# Editing a minibinder against a tetratricopeptide repeat protein

The target is a tetratricopeptide repeat protein from Micrococcales, or possibly one domain of it. The binding site is mostly helical and mixes nonpolar side chains with charged ones.

Target sequence: MARHLVAVGRALDAEDFDLALEHAQEAGRRAGRVAGVRETLGVVHYRRGEWAKALAEFRTARRLSGLNHLLPLMADAERGLGRPERALELAASPEAKRLAPAEQIEMAIVVSGARGDLGQTAAAVQHLRDLARAGSPKAPWAARLRYAYAAALEADGQEVEAQEWYARAAELDEAGETDVREVLGLETEPEVVDLVDEEDDLQDTEGPRDAGDGEPGR

Starting binder, 64 residues: MNRLEKKIIARALMQVALEKGGAEDPVEAYEEVIEFVRESGDYSEEEIERLAELFEEVLEEEEQ

Here is the predicted structure of the unmutated complex.
Amino acid sequence: MARHLVAVGRALDAEDFDLALEHAQEAGRRAGRVAGVRETLGVVHYRRGEWAKALAEFRTARRLSGLNHLLPLMADAERGLGRPERALELAASPEAKRLAPAEQIEMAIVVSGARGDLGQTAAAVQHLRDLARAGSPKAPWAARLRYAYAAALEADGQEVEAQEWYARAAELDEAGETDVREVLGLETEPEVVDLVDEEDDLQDTEGPRDAGDGEPGR
Amino acid sequence: MNRLEKKIIARALMQVALEKGGAEDPVEAYEEVIEFVRESGDYSEEEIERLAELFEEVLEEEEQ
């Protein structure tokens, strides 16, 4: 059992989503009443772009556990289904107010993306502004938050400030992600801002759904 | 994986140890999972350390 769950994590990091699904399904067959197993299967469906299946698993997991830490993923899956208004509804729910700090940041990024989906690019920027400017560079989410804010600025047409914030995200990404130098190079490409994700190996995990659903520097 | 996703998998491992394994509490579940991963031989000590940090974070959140 545990072997399959560990294999899911490794497969997701390697972006082998077929392998991740095989292990997650086996875990589900063996322990499908364990909420975390349902959550894991939902994450695999989410990473595969199978939004409706992900939501179904997440709803089952929430019913089993009563916990709300999945709300950011559920809101983002709603965006994936072309339902940004439902993503905003989830973010406004009382349950979202009880999210731990890391999940609150993830939900803020989703809200910014949902505003962008609706063409509300100024509101998307405003939603992240105070968080990005006040945020500690040592927080585990700092690089991701700065990247999402830069993407919102870019979508709002604020190119100069967007490039500044991409660079600030890249400064933090050096120790944890090997593609920081490639991200800086990517931001100077004429395709505005990019065919490649953050550094080559990190490209595998963040390419299709980096912060804010933009693919700013990848 | 982002940190949210990694914590989801860490939580699943602990829940399986508690519900299907022999662990009697969350700390024992954490220790059982770490020992399982270490004994497999498939993971570096650095990978095991990162997994342990995730478990400690999950344990702290469960205590709240």

The binder's first helix lies across target residues including L5, V6, G36, V43, L70 and L73, with R10, D13, R47 and E103 among the charges nearby. All structures and effects on binding here come from computation, not experiment.

Each round edits the parent sequence, meaning the best design so far, and is compared with it. Edits carry forward only where stated. Residues belong to the binder unless labelled as the target's.

## Round 1: D42L/R50Y

Loop residue D42 grazes target R10, while R50 in the third helix has no lasting contact. Does the D42L/R50Y variant retain, exceed or fall short of the parent's binding?

Prediction: It exceeds it, and both edits enter the parent sequence. L42 makes a backbone hydrogen bond to target R10, and the Y50 side chain hydrogen-bonds to target E177. A better-seated loop or the added polar contact could be responsible.

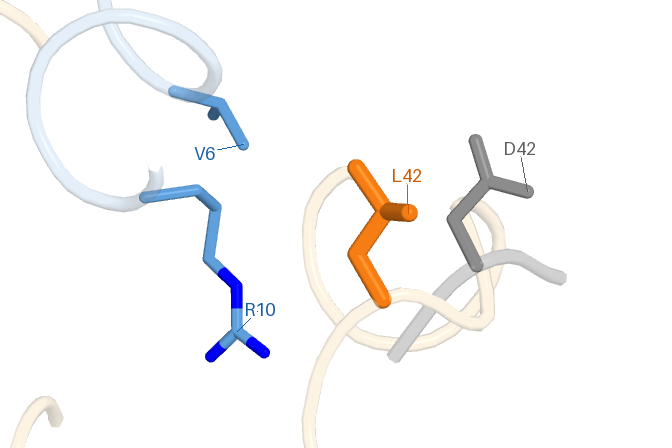
D42L near target V6 and R10, with the old side chain gray, the new one orange and target residues blue. In every panel, a dashed line is a polar contact in that particular model; only those that persist from model to model count as bonds in the text.

## Round 2: E5H/R11K

In the first helix, E5 rests on target V43 and forms a salt bridge with target R47, while R11 lies against target H69. Does E5H/R11K damage binding?

Prediction: It does; binding suffers. H5 meets target V43, Y46, R47 and L73 without a salt bridge, and K11 only brushes target L67 and H69. Binder M1 also loses target G9 and D13, so the cost may reflect a wider disturbance of the helix.

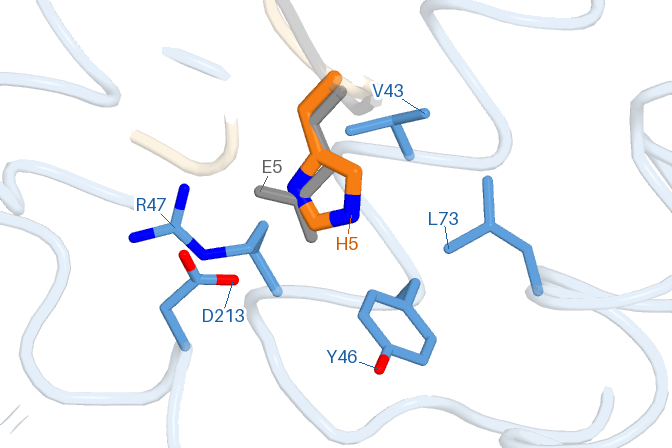
E5H beside target V43, Y46, R47 and L73.

## Round 3: L4W/Q15L

L4 sits against target L73. Farther along the first helix, Q15 touches target V34 and hydrogen-bonds to the backbone of target G36. Is the L4W/Q15L variant a weaker or stronger partner?

Prediction: Much weaker, it appears. W4 spreads over target P72, L73, E103 and E106, but L15 cannot supply the side-chain hydrogen bond and hardly reaches the target. That loss is a plausible cause, as is tryptophan's bulk displacing the helix.

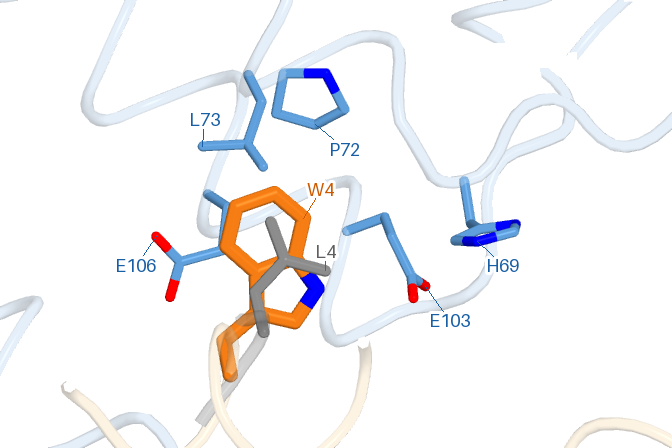
L4W among target P72, L73, E103 and E106.

## Round 4: K6T/K20V

K6 skims target D13, and K20, late in the first helix, leans on target A31. Is K6T/K20V a gain-of-affinity change?

Prediction: No, affinity is essentially unchanged. T6 has no persistent contact, and V20 just reaches target V34. Neither lysine's charge seems essential.

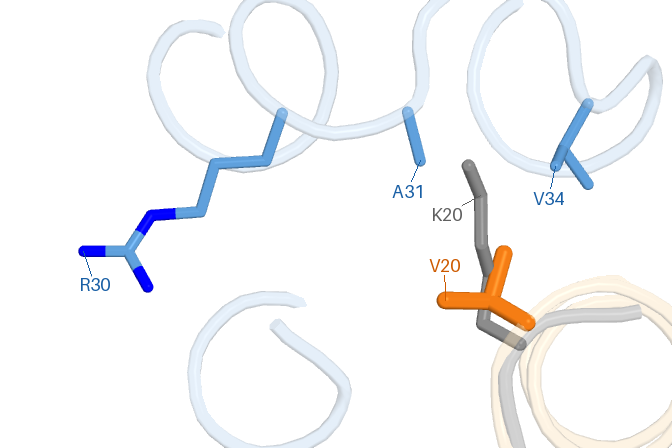
K20V near target A31 and V34.

## Round 5: L4Q/I8E

One helical turn apart, L4 contacts target L73 and I8 nestles against target E39, V43 and L70. Does the L4Q/I8E variant retain, exceed or fall short of the parent's binding?

Prediction: It falls far short. Q4 hydrogen-bonds to target E103 and E8 to target H69, but E8 brings a negative charge close to target E39 and E103. Repulsion and lost nonpolar packing probably outweigh the new bonds.

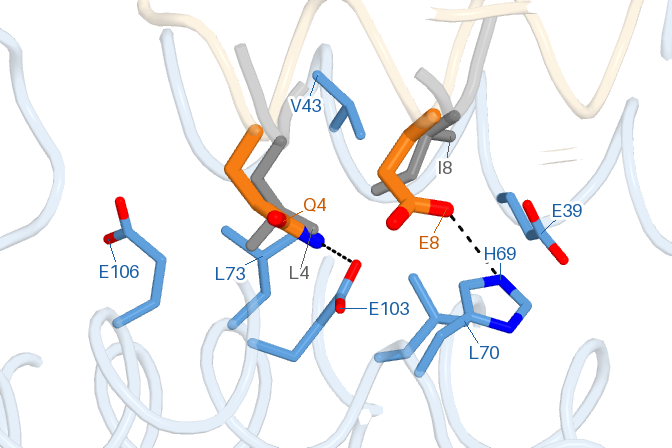
L4Q and I8E near target E39, V43, H69, L70, L73 and E103.

## Round 6: K7P/Y43L/E47A

K7, inside the first helix, lightly touches target E103. Loop residue Y43 covers target V6 and R10, and E47 in the third helix forms a salt bridge with that arginine. Does K7P/Y43L/E47A damage binding?

Prediction: It does, severely. No reliable pose emerges, so new contacts cannot be read. Proline may distort the helix, while the other edits remove an aromatic ring and a countercharge from around target R10.

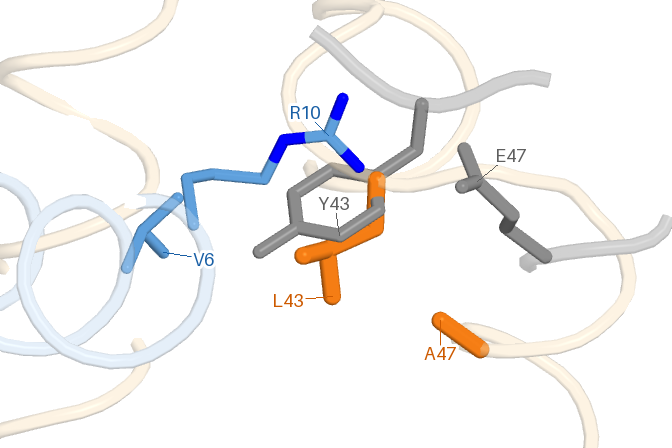
Y43L and E47A near target V6 and R10, with the variant laid onto the earlier design's pose.

## Round 7: N2T/L13M/F36L

N2, just before the first helix, touches target R144. L13 contacts target A2, L5 and V6, and F36 in the second helix contacts target A2, R3 and V6. Is the N2T/L13M/F36L variant a weaker or stronger partner?

Prediction: Much stronger, it appears, and all three edits join the parent sequence. T2 keeps target R144, M13 keeps target L5 and V6, and L36 keeps target A2. Binder L4, E5 and V16 gain contacts, and E61 no longer sits near the like charge of target E103. Flexible methionine and smaller leucine may let the helices settle better, though no single edit can take the credit.

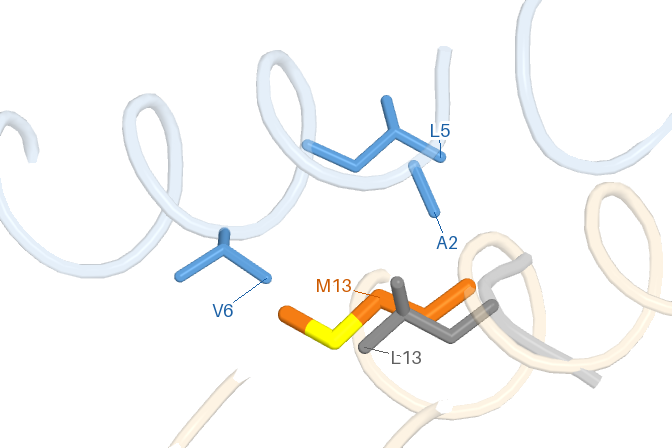
L13M against target A2, L5 and V6.

## Round 8: R3K/E19Q/L42N

Near opposite ends of the first helix, R3 touches target P140 and E19 touches target V34. L42 lies along target R10, bonding to it through the backbone. Is R3K/E19Q/L42N a gain-of-affinity change?

Prediction: No, it reduces affinity. K3 keeps its contact, Q19 loosens, and N42 hydrogen-bonds to target D13 and the backbone of target G9. The pose shifts, and binder L4 leaves target P72 and E106. The new polar bonds may come at the expense of packing elsewhere.

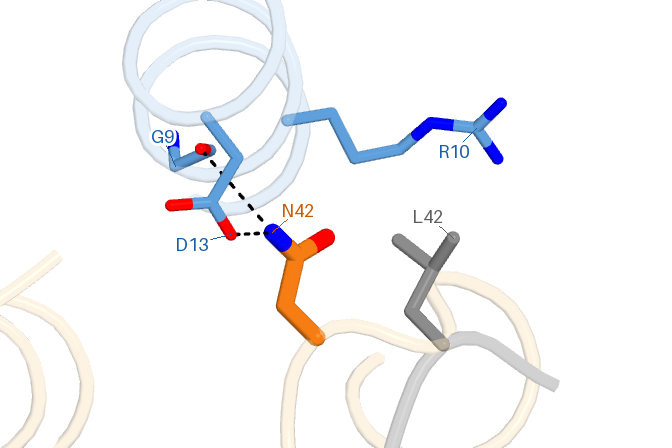
L42N near target G9, R10 and D13, with the old binder laid onto the new pose.

## Round 9: E5Q/E46K

E5 contacts target V43 and L73 and pairs with target R47. E46 in the third helix has no regular partner. Does the E5Q/E46K variant retain, exceed or fall short of the parent's binding?

Prediction: It roughly retains it. Q5 keeps only target V43, and K46 stays unengaged. The salt bridge seems dispensable, so its loss alone is unlikely to explain round 2.

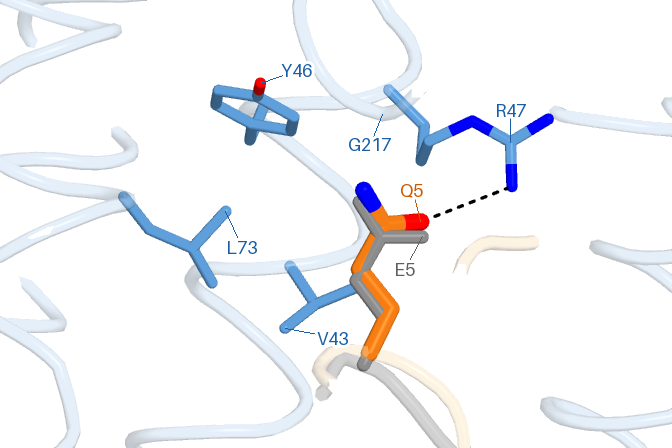
E5Q beside target V43, R47 and L73.

## Round 10: T2W/L42G/E49Y

T2 rests on target R144 and L42 on target R10, while E49 in the third helix has no stable contact. Does T2W/L42G/E49Y damage binding?

Prediction: It does; binding suffers greatly. W2 still meets target R144, and Y49 finds no partner. G42 keeps the backbone bond to target R10 but loses the packing, and neighboring Y43 loses its hydrogen bonds to the backbone of target V6 and R10. Glycine may loosen this loop, although the bulky W2 could also contribute.

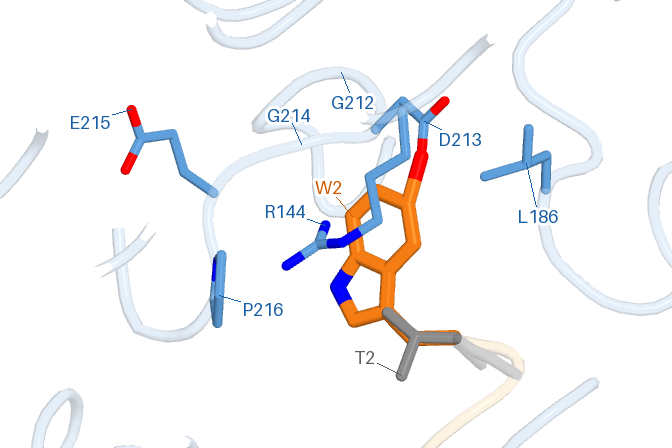
T2W near target R144, L186 and D213.

## Round 11: T2Q/R11L/E47Y

T2 touches target R144, R11 rests on and hydrogen-bonds to target H69, and E47 pairs with target R10. Is the T2Q/R11L/E47Y variant a weaker or stronger partner?

Prediction: Far weaker, it appears. Q2 and L11 make only glancing contacts, and Y47 trades the salt bridge for a hydrogen bond to target D13. Binder M1 moves from target G9, L12 and D13 to target P72, L73 and E106. The displaced terminus and lost charge pair are both plausible costs.

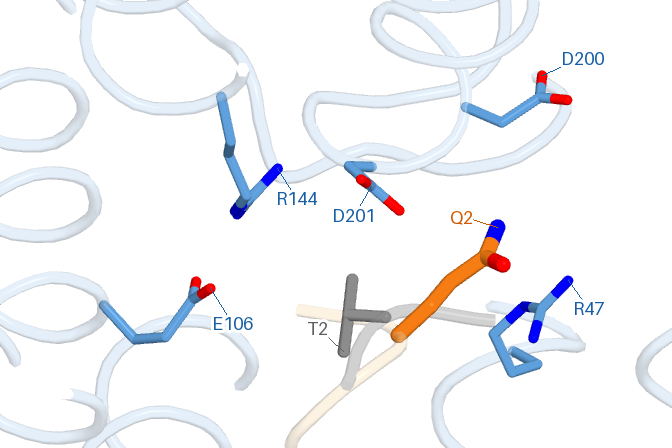
T2Q near target R47, E106 and R144.

## Round 12: T2K/R11L/E49V

T2 again starts on target R144 and R11 on target H69, with E49 unengaged. Is T2K/R11L/E49V a gain-of-affinity change?

Prediction: No, affinity drops. K2 approaches the like charge of target R47, while L11 and V49 hold no contacts. The pose shifts and binder M1 relocates much as before. This suggests that a long residue at position 2 unsettles the terminus, though both rounds also share R11L.

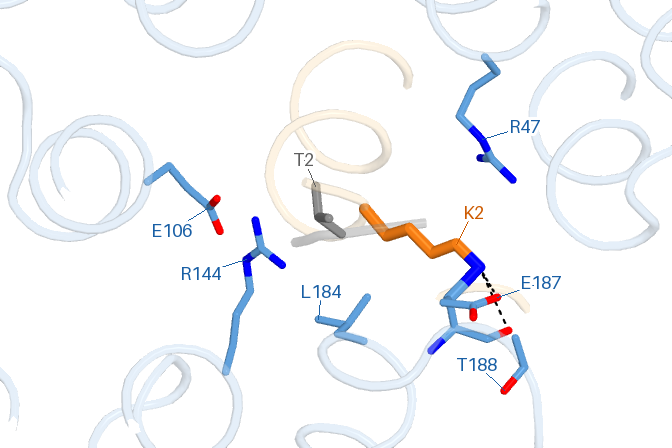
T2K near target R47, E106 and R144.

## Round 13: R11K/M13F

R11 hydrogen-bonds to target H69, and M13 fits against target L5 and V6. Does the R11K/M13F variant retain, exceed or fall short of the parent's binding?

Prediction: It falls far short. K11 scarcely reaches target H69. F13 keeps methionine's partners, but binder M1 loses its bond to target D13 and K20 leaves target A31 and V34. A rigid ring may prop the helix away, though R11K also appears in the weaker variant of round 2.

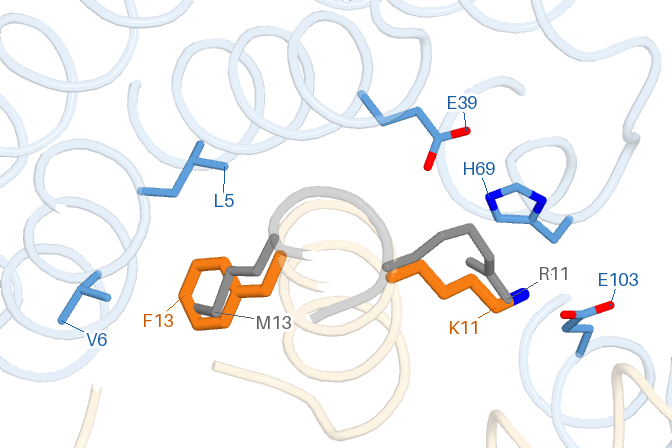
M13F and R11K near target L5, V6 and H69.

## Round 14: E5S/L42M

E5 contacts target V43, R47 and L73, and L42 lies along target R10. Does E5S/L42M damage binding?

Prediction: It doesn't; binding is about stable. S5 only grazes the surface, while M42 preserves both interactions with target R10 and adds target A7. Another sizable nonpolar side chain seems to serve at position 42. Binder M1 loses its bond to target D13 without evident cost.

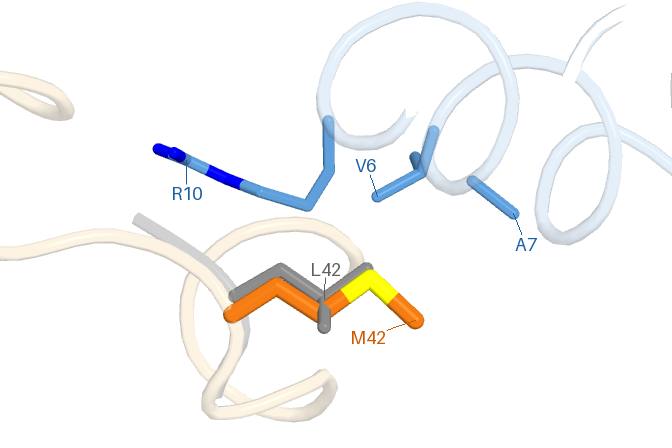
L42M beside target V6, A7 and R10.

## Round 15: R11S/E46N/E49M

R11 engages target H69, whereas E46 and E49 have no consistent partners. Is the R11S/E46N/E49M variant a weaker or stronger partner?

Prediction: Apparently neither. None of the new residues holds a contact. The bond to target H69 therefore seems optional, and earlier losses involving position 11 may owe more to the accompanying edits or the particular replacement.

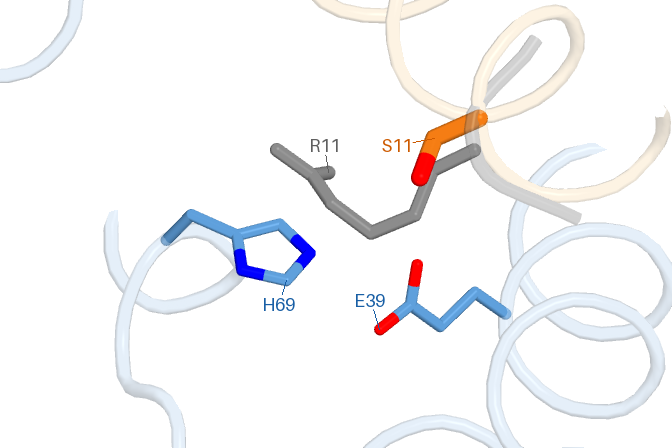
R11S near target E39 and H69.

## Round 16: L4K/K20F

L4 fits against target P72, L73 and E106, and K20 against target A31 and V34. Is L4K/K20F a gain-of-affinity change?

Prediction: No, it reduces affinity. K4 gains a salt bridge with target E103 but keeps only target L73 of its old partners, and F20 keeps only target A31. Since position 20 tolerates valine, lost packing at position 4 is the likelier cause.

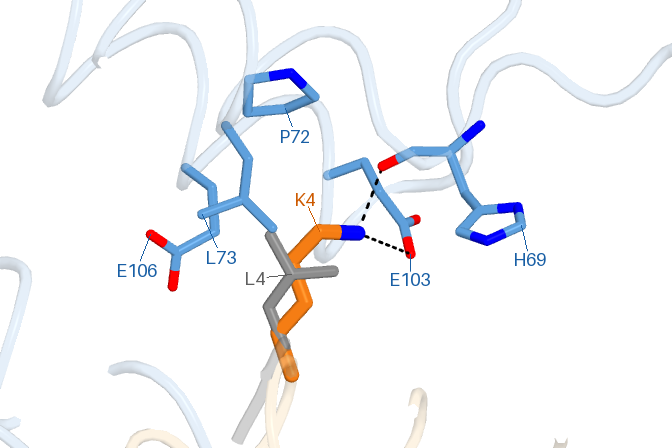
L4K among target P72, L73, E103 and E106.

## Round 17: L4F/K6Y/K20H

L4 contacts target P72, L73 and E106, K6 brushes target D13, and K20 touches target A31 and V34. Does the L4F/K6Y/K20H variant retain, exceed or fall short of the parent's binding?

Prediction: It roughly retains it. F4 keeps leucine's partners and adds target E103, Y6 rests on and hydrogen-bonds to target D13, and H20 keeps target A31. Position 4 evidently has room for a nonpolar ring, though the added contacts bring no net gain.

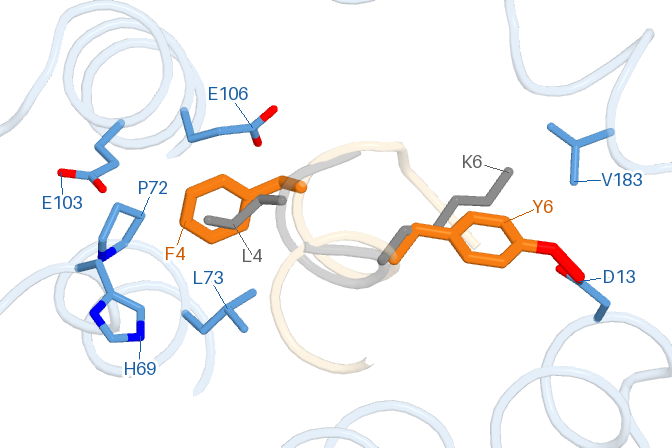
L4F and K6Y near target D13, P72, L73, E103 and E106.

## The resulting design

The best design comes from round 7 and carries N2T/L13M/F36L/D42L/R50Y. Its interface is confidently modelled, although the early Y50 bond to target E177 is no longer among its contacts. Its predicted binding is far better than the starting binder's.

Final sequence: MTRLEKKIIARAMMQVALEKGGAEDPVEAYEEVIELVRESGLYSEEEIEYLAELFEEVLEEEEQ

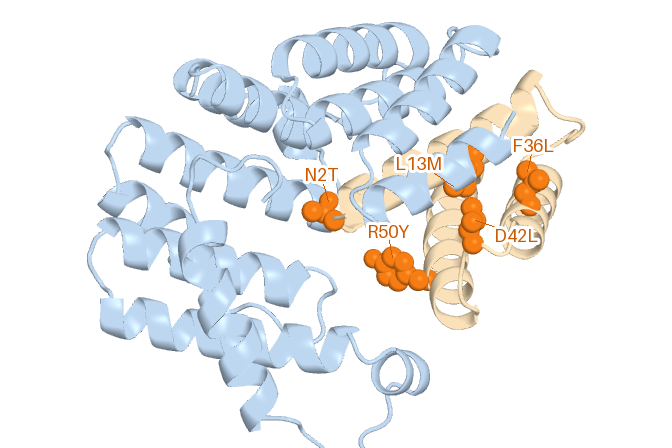
The final complex, with the target pale blue, the binder pale orange and side chains that differ from the start as orange spheres.

## What this target wants from a binder

Because every round combines edits, preferences at single positions are inferences. The predictions favor a first helix with a well-fitted nonpolar face: leucine or phenylalanine at position 4 against target P72 and L73, isoleucine at 8 against target V43 and L70, and methionine at 13 against target L5 and V6. They also favor small threonine at 2, glutamine at 15 to bond with the backbone of target G36, and leucine at 36 beside target A2.

Around target R10, the favored arrangement is leucine or methionine at 42, tyrosine at 43 and glutamate at 47. Positions 5, 6, 11, 20, 46 and 49 each accept some replacements with little predicted change.

The predictions argue against proline within the first helix, polar or charged residues at 4 and 8, long side chains at 2, phenylalanine at 13, and glycine or asparagine at 42. In these models, a new hydrogen bond or salt bridge does not make up for disturbed nonpolar packing.